A tyrosine on a β-strand, with methionines on a nearby helix, is the landmark of this site on an acyl dehydratase from Actinomycetes.

Target sequence: MSGRLAALAEGDHIVTQTFALNRESLVRYAGASGDLNPIHYRDDVAKSVGLEGVLAHGMLTMGLAIGPLAEWLEGAGHITSYQVRFTKPVYVPSRGSVEVTVAASVSKRDVPEAGQVTVALSVTIGDGVTVLGKAFAVVSPA

Starting minibinder, 68 residues: MEFYHKFKDKSGNELTIYIDDDNFIIVYSYKNGIVKISIERPDDEIEKLFLESLSRQAALALKKILGI

Co-folded model of the target and the binder:
Amino acid sequence: MSGRLAALAEGDHIVTQTFALNRESLVRYAGASGDLNPIHYRDDVAKSVGLEGVLAHGMLTMGLAIGPLAEWLEGAGHITSYQVRFTKPVYVPSRGSVEVTVAASVSKRDVPEAGQVTVALSVTIGDGVTVLGKAFAVVSPA
Amino acid sequence: MEFYHKFKDKSGNELTIYIDDDNFIIVYSYKNGIVKISIERPDDEIEKLFLESLSRQAALALKKILGI
Repeated sequence: MSGRLAALAEGDHIVTQTFALNRESLVRYAGASGDLNPIHYRDDVAKSVGLEGVLAHGMLTMGLAIGPLAEWLEGAGHITSYQVRFTKPVYVPSRGSVEVTVAASVSKRDVPEAGQVTVALSVTIGDGVTVLGKAFAVVSPA
Repeated sequence: MEFYHKFKDKSGNELTIYIDDDNFIIVYSYKNGIVKISIERPDDEIEKLFLESLSRQAALALKKILGI
């Protein structure tokens, strides 16, 4: 193993990264995903169903949340499971961006199985508002 | 557990979506392994929006982000 996964201890910080999402981000994701629901690009449609405005696709947020850990691994391990709960919408302003901050830390070693690392993901916007709860990834050695 | 949807990509990798009482579960099956993704079922209103976003292309986009 490349050593960096083996060197982790419970409670260790792995990586923190902040992403800026804007309306263009959502257009790109809609094209890549085929999820063209207009709540992701028309404020009037989003408001008509009780939302505050255009919001990010939940699965886009999941992808942003796991990306820093996946990149940090650099082949030292691979993600074998990933779980989340969507807790709050990520509203994206018509001008500017919303910042999504992802922090990965070690929750447990050798759980669920020997050699694996369970990683906790903190995924927040604004002043620490959690948008993905119960966010965990299991990393297996390469 | 209820089967919801299954896809197969051009390389023969399979993506299967299940729904149980507590979770949406996405299983990517590829040549040398499996990646399991679990999403705890949200409140009814968010669940409707999430079910509308479950599609073959959305799941494949997440697969690409995961690097599998």

That tyrosine is target Y82. All structures and binding effects described here are computed, and none is measured. Mutations are always in the binder, and each mutant is made from the best design so far, called the reference.

## Mutant 1: I34H

I34 sits in the binder's fourth strand. The starting design has no reliable placement on the target, so no contacts can be assigned to it. Against the start, I34H is predicted to give a better binder, and it becomes the reference. H34 only grazes target T80, too little to explain the gain.

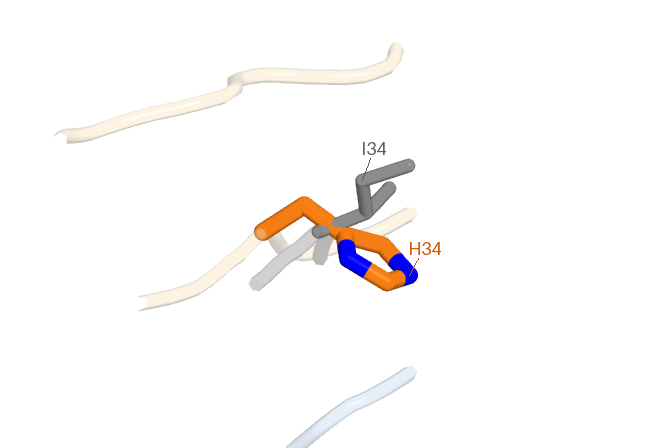
Close-up of I34H, with the old side chain gray and the new one orange; target residues, blue in the close-ups, are too distant to appear here. Only one of the repeated predictions is pictured each time, with dashes for its possible hydrogen bonds; only those that persist from model to model count as bonds in the text.

## Mutant 2: K36P/I39V/D43A/S53G

In the fourth strand, K36 makes backbone hydrogen bonds with target T80 and Y82, and I39 rests against target M62, V84 and F86. Loop residue D43 brushes target R85, and helix residue S53 brushes target D35. Predicted binding deteriorates, and the reference stays.

The model can no longer place the binder reliably. Proline is a plausible cause, since it lacks the amide hydrogen used in strand pairing, but glycine could also loosen the helix, and no mutation is isolated.

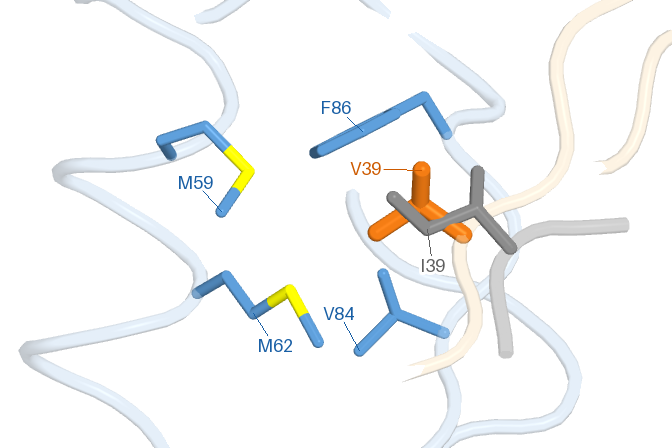
I39V with target M59, M62, V84 and F86.

## Mutant 3: A61L

A61, in the binder's helix, has no lasting contact with the target. Per the model, A61L probably enhances recognition greatly, and it is carried forward.

L61 nestles against target M59, M62 and Y82, and the pose shifts. Binder I39, L49 and S53 gain packing with target M59, N37 and D35, respectively, while binder E40 loses its packing with target K134. Leucine likely fills a hydrophobic hollow that alanine is too short to reach.

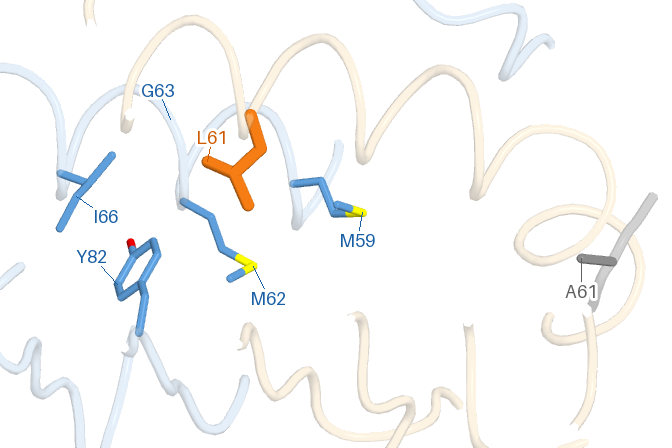
A61L with target M59, M62, G63, I66 and Y82, the old binder overlaid on the new pose.

## Mutant 4: I46V/L49I/L61M/I65V

Loop residue I46 skims target N37, against which helix residue L49 rests. L61 meets target M59, M62 and Y82, and I65, a turn later, meets target I66, I79 and Y82. Against the reference, this set is predicted to make a far poorer binder and is dropped.

The pose moves. V46 and M61 hold no steady contact, I49 lies against target I39, and V65 only grazes target I66 and A70. Binder I39, F50 and L54 all lose target M59. The substitutions all remain hydrophobic, which suggests that shape matters too, though none can be blamed alone.

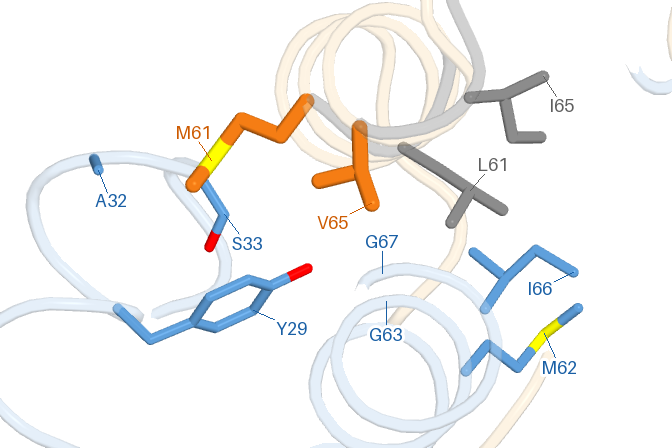
L61M/I65V with target Y29, A32, S33, M62, G63, I66 and G67.

## Mutant 5: I46T/Q57E/L60F/L61F

I46 lightly touches target N37. In the helix, Q57 hydrogen-bonds to target Y29 and D35, L60 covers target Y29, A32 and S33, and L61 sits against target M59, M62 and Y82. Computed binding remains comparable, so the reference is unchanged.

Both phenylalanines keep the leucines' partners, and F61 adds target G63. T46 has no steady contact. E57 still bonds to target Y29 but puts a negative charge beside target D35. Elsewhere, the end of the helix gains packing while some is lost at target M59 and N37. Gains and costs may cancel.

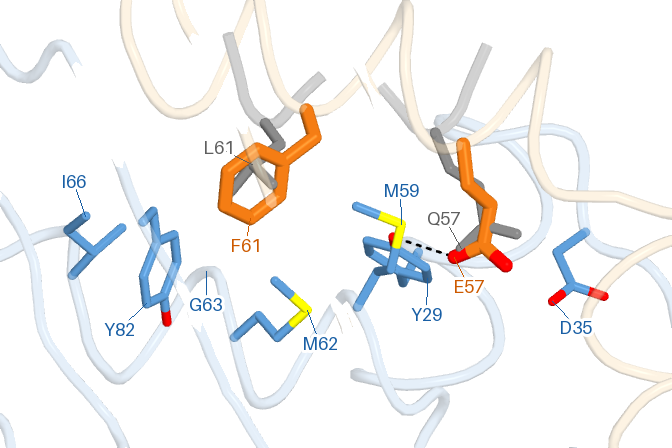
Q57E/L61F with target Y29, D35, M59, M62, G63, I66 and Y82.

## Mutant 6: K36Y

K36 pairs through its backbone with target T80 and Y82. Per the model, K36Y probably leaves recognition intact, and it is not kept. Y36 preserves the pairing and adds packing against target S81. This position seems to work mainly through its main chain, which lysine and tyrosine present equally well.

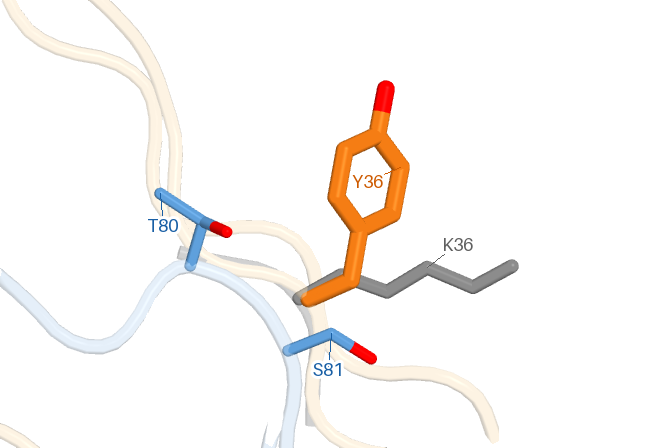
K36Y with target T80 and S81.

## Mutant 7: I46A

I46, in the loop before the helix, makes glancing contact with target N37. I46A is predicted to leave the binder about as good as the reference, which stays. A46 has no persistent contact, and binder L49 also loses its packing with target N37. Both contacts appear to contribute little.

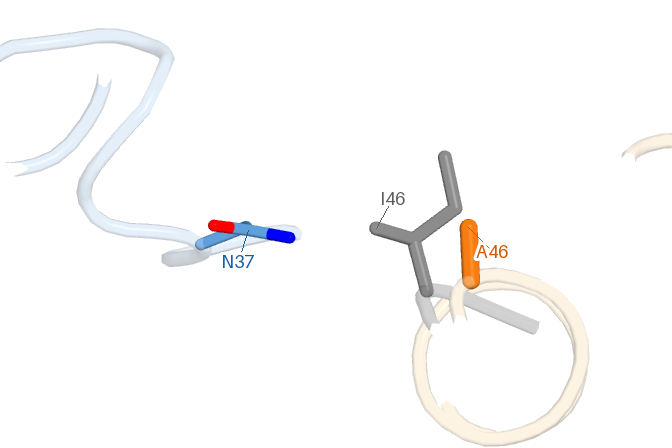
I46A with target N37.

## Mutant 8: I65F

Near the end of the helix, I65 lies against target I66, I79 and Y82. Modelled binding after I65F stays about level, and the mutation is set aside.

F65 meets target G63 instead, and binder L61 loses target Y82. Binder L66 picks up target I66 and I79, so the neighbouring leucine may compensate for the lost packing.

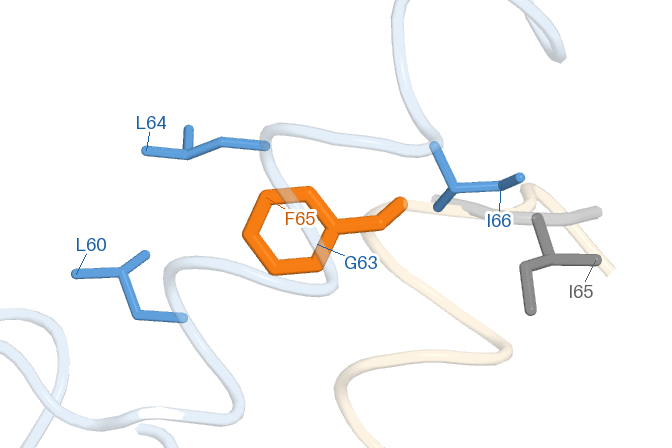
I65F with target L60, G63, L64 and I66, the old binder overlaid on the new pose.

## Mutant 9: S38T/S53N

Strand residue S38 makes backbone hydrogen bonds with target Y82 and V84 and leans on target Q83. Helix residue S53 rests against target G34 and D35. Per the model, S38T/S53N probably enhances recognition, and this mutant becomes the reference.

T38 keeps the same contacts, and N53 packs against target D35, so the contacts offer no clear explanation. The β-branched threonine may steady the strand, but its effect cannot be separated from that of N53.

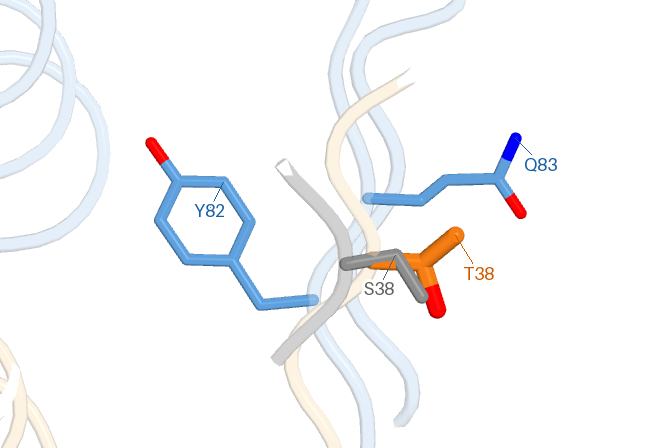
S38T with target Y82 and Q83.

## Mutant 10: K36R/L61D

K36 pairs with the backbone of target T80 and Y82, while L61 lies among target M59, M62 and Y82. Against the reference, K36R/L61D is predicted to give a much poorer binder and is discarded.

No dependable pose remains. L61D is the likelier cause, since burying a carboxylate among hydrophobic side chains is costly and position 36 has already tolerated tyrosine. Neither mutation is tested alone, however.

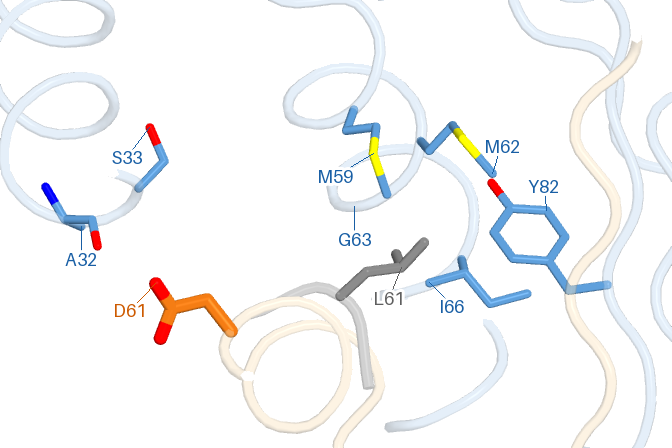
L61D with target A32, S33, M59, M62, G63, I66 and Y82, the mutant overlaid on the earlier pose.

## Mutant 11: R41L

R41, just past the fourth strand, has no steady partner on the target. Predicted binding after R41L remains comparable, and the reference stands. L41 reaches target F86, and binder E40 gains a backbone hydrogen bond to that residue. Extra contact at this end of the strand apparently brings little net benefit.

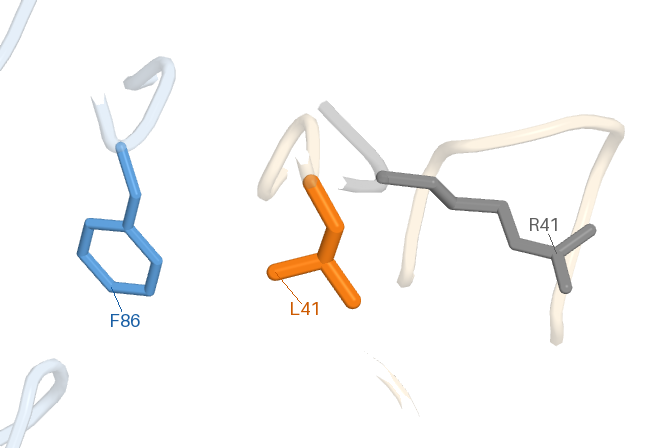
R41L with target F86.

## Mutant 12: E45Y

Loop residue E45 makes no sustained target contact. Per the model, E45Y probably leaves recognition as it is, and it is not adopted here. Y45 settles against target V49, a contact that may be too peripheral to matter.

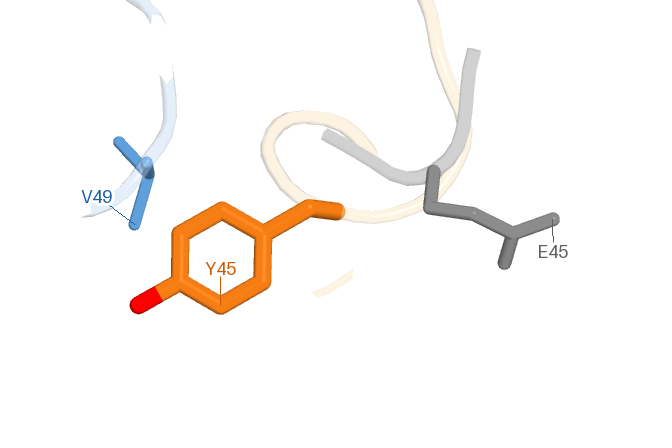
E45Y with target V49.

## Mutant 13: E40Q/L61F

Strand residue E40 pairs with the backbone of target V84 and forms salt bridges with target R85 and K134. L61 contacts target M59, M62 and Y82. Against the reference, E40Q/L61F is expected to leave a far poorer binder and is not kept.

Q40 retains the backbone pairing and hydrogen-bonds to target K134, but the salt bridges are gone. The pose shifts, F61 moves to target Y29 and A32, and binder L54 loses target M59. Binder R56 also loses its hydrogen bonds to the backbone of target G31 and A32.

Because L61F is tolerated in mutant 5, the lost charge is a reasonable suspect. The phenylalanine has different companions there, though, and may share the responsibility here.

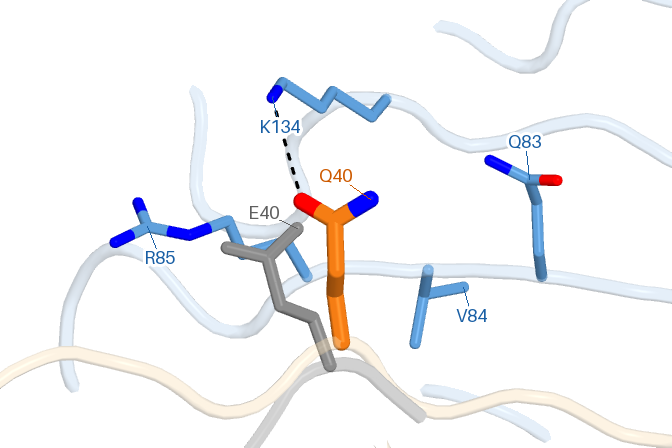
E40Q with target Q83, V84, R85 and K134.

## Mutant 14: E45Y/E47D/L54I/A59F

Loop residues E45 and E47 and helix residue A59 have no steady target contacts, while helix residue L54 touches target M59. Computed binding improves, and all four mutations enter the reference.

Y45 now lies against target F86, and D47 hydrogen-bonds to target N37. I54 keeps target M59, and F59 finds no lasting partner. Better anchoring of the loop is a plausible reason. E45Y alone is neutral, so the gain probably needs at least one of the other mutations.

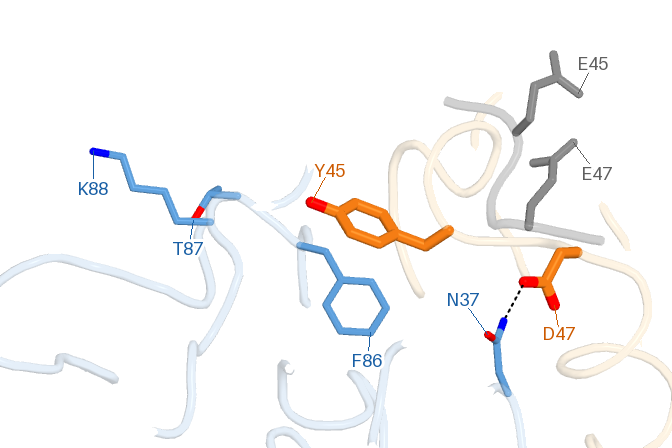
E45Y/E47D with target N37, F86, T87 and K88, the old binder overlaid on the new pose.

## Mutant 15: F24D/I65L

F24, in the third strand, has no regular contact with the target. I65 meets target I66, I79 and Y82. Per the model, F24D/I65L probably impairs recognition severely, and the reference is retained.

D24 makes no steady contact, L65 keeps the same partners, and binder E40 and R41 even gain contacts with target F86. The contacts do not explain the loss. A charge replacing an aromatic ring may destabilize the binder's own fold, though an effect of L65 cannot be excluded.

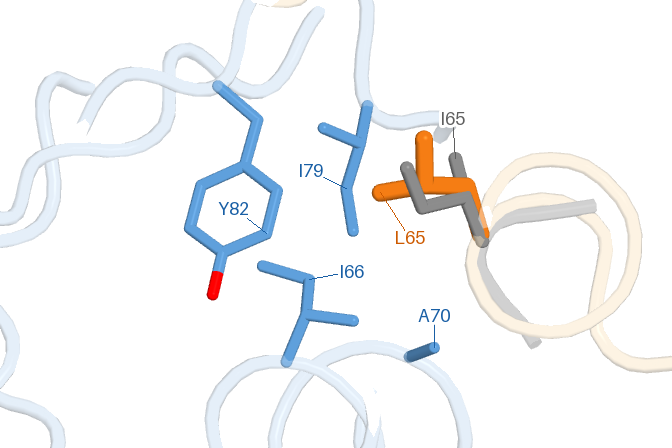
I65L with target I66, A70, I79 and Y82.

## Mutant 16: V35K/Y45V/R56P/A58M

Strand residue V35 skims target I79 and T80, and loop residue Y45 rests on target F86. In the helix, R56 lies against target S33 and A58 grazes target M59. Predicted binding deteriorates sharply, and the set is dropped.

The binder has no reliable placement. A proline in mid-helix probably disrupts the surface presented to the target, although the other mutations may contribute.

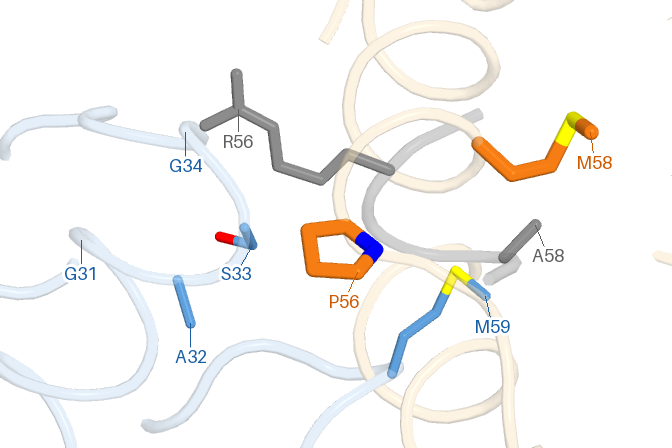
R56P/A58M with target G31, A32, S33, G34 and M59, the mutant overlaid on the earlier pose.

## The resulting design

The best design overall is mutant 14, predicted to bind far better than the start. It carries I34H/S38T/E45Y/E47D/S53N/L54I/A59F/A61L.

Final sequence: MEFYHKFKDKSGNELTIYIDDDNFIIVYSYKNGHVKITIERPDDYIDKLFLENISRQAFLLLKKILGI

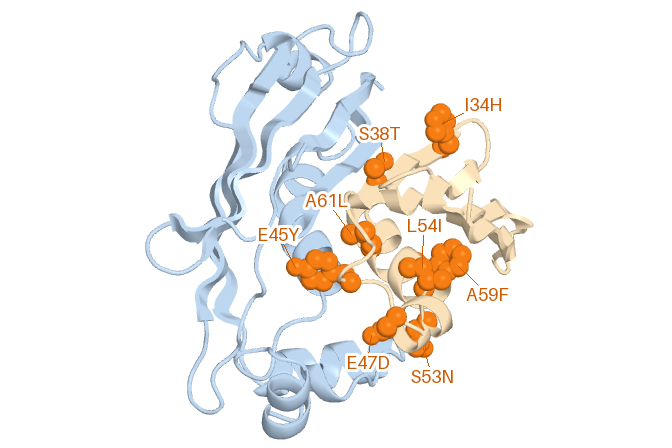
The whole final complex, with the target pale blue, the binder pale orange and side chains that differ from the start as orange spheres.

## What this target wants

The predictions favor a binder that pairs a strand with target T80, Y82 and V84 through the backbone of positions 36, 38 and 40. Position 36 accepts lysine or tyrosine. The best design uses threonine at 38, isoleucine at 39 against target M62, V84 and F86, and glutamate at 40 to meet the positive charges of target R85 and K134.

Alongside the strand, they favor a helix with a hydrophobic face. Leucine at 61, against target M59, M62 and Y82, has the clearest support of any side chain. Binder F50, I54, L60 and I65 extend that face, and position 65 also tolerates phenylalanine. Polar residues line the rim, where binder Q57 bonds to target Y29 and D35, binder N53 to the backbone of target G34, and binder D47 to target N37. An aromatic residue at 45 covers target F86, though tyrosine there brings no predicted gain alone.

The predictions argue against proline in the paired strand or the helix, a charge at 61 or 24, loss of the acid at 40, and reshaping several hydrophobic contacts at once. Each of these cautions is inferred from mutants that carry more than one mutation.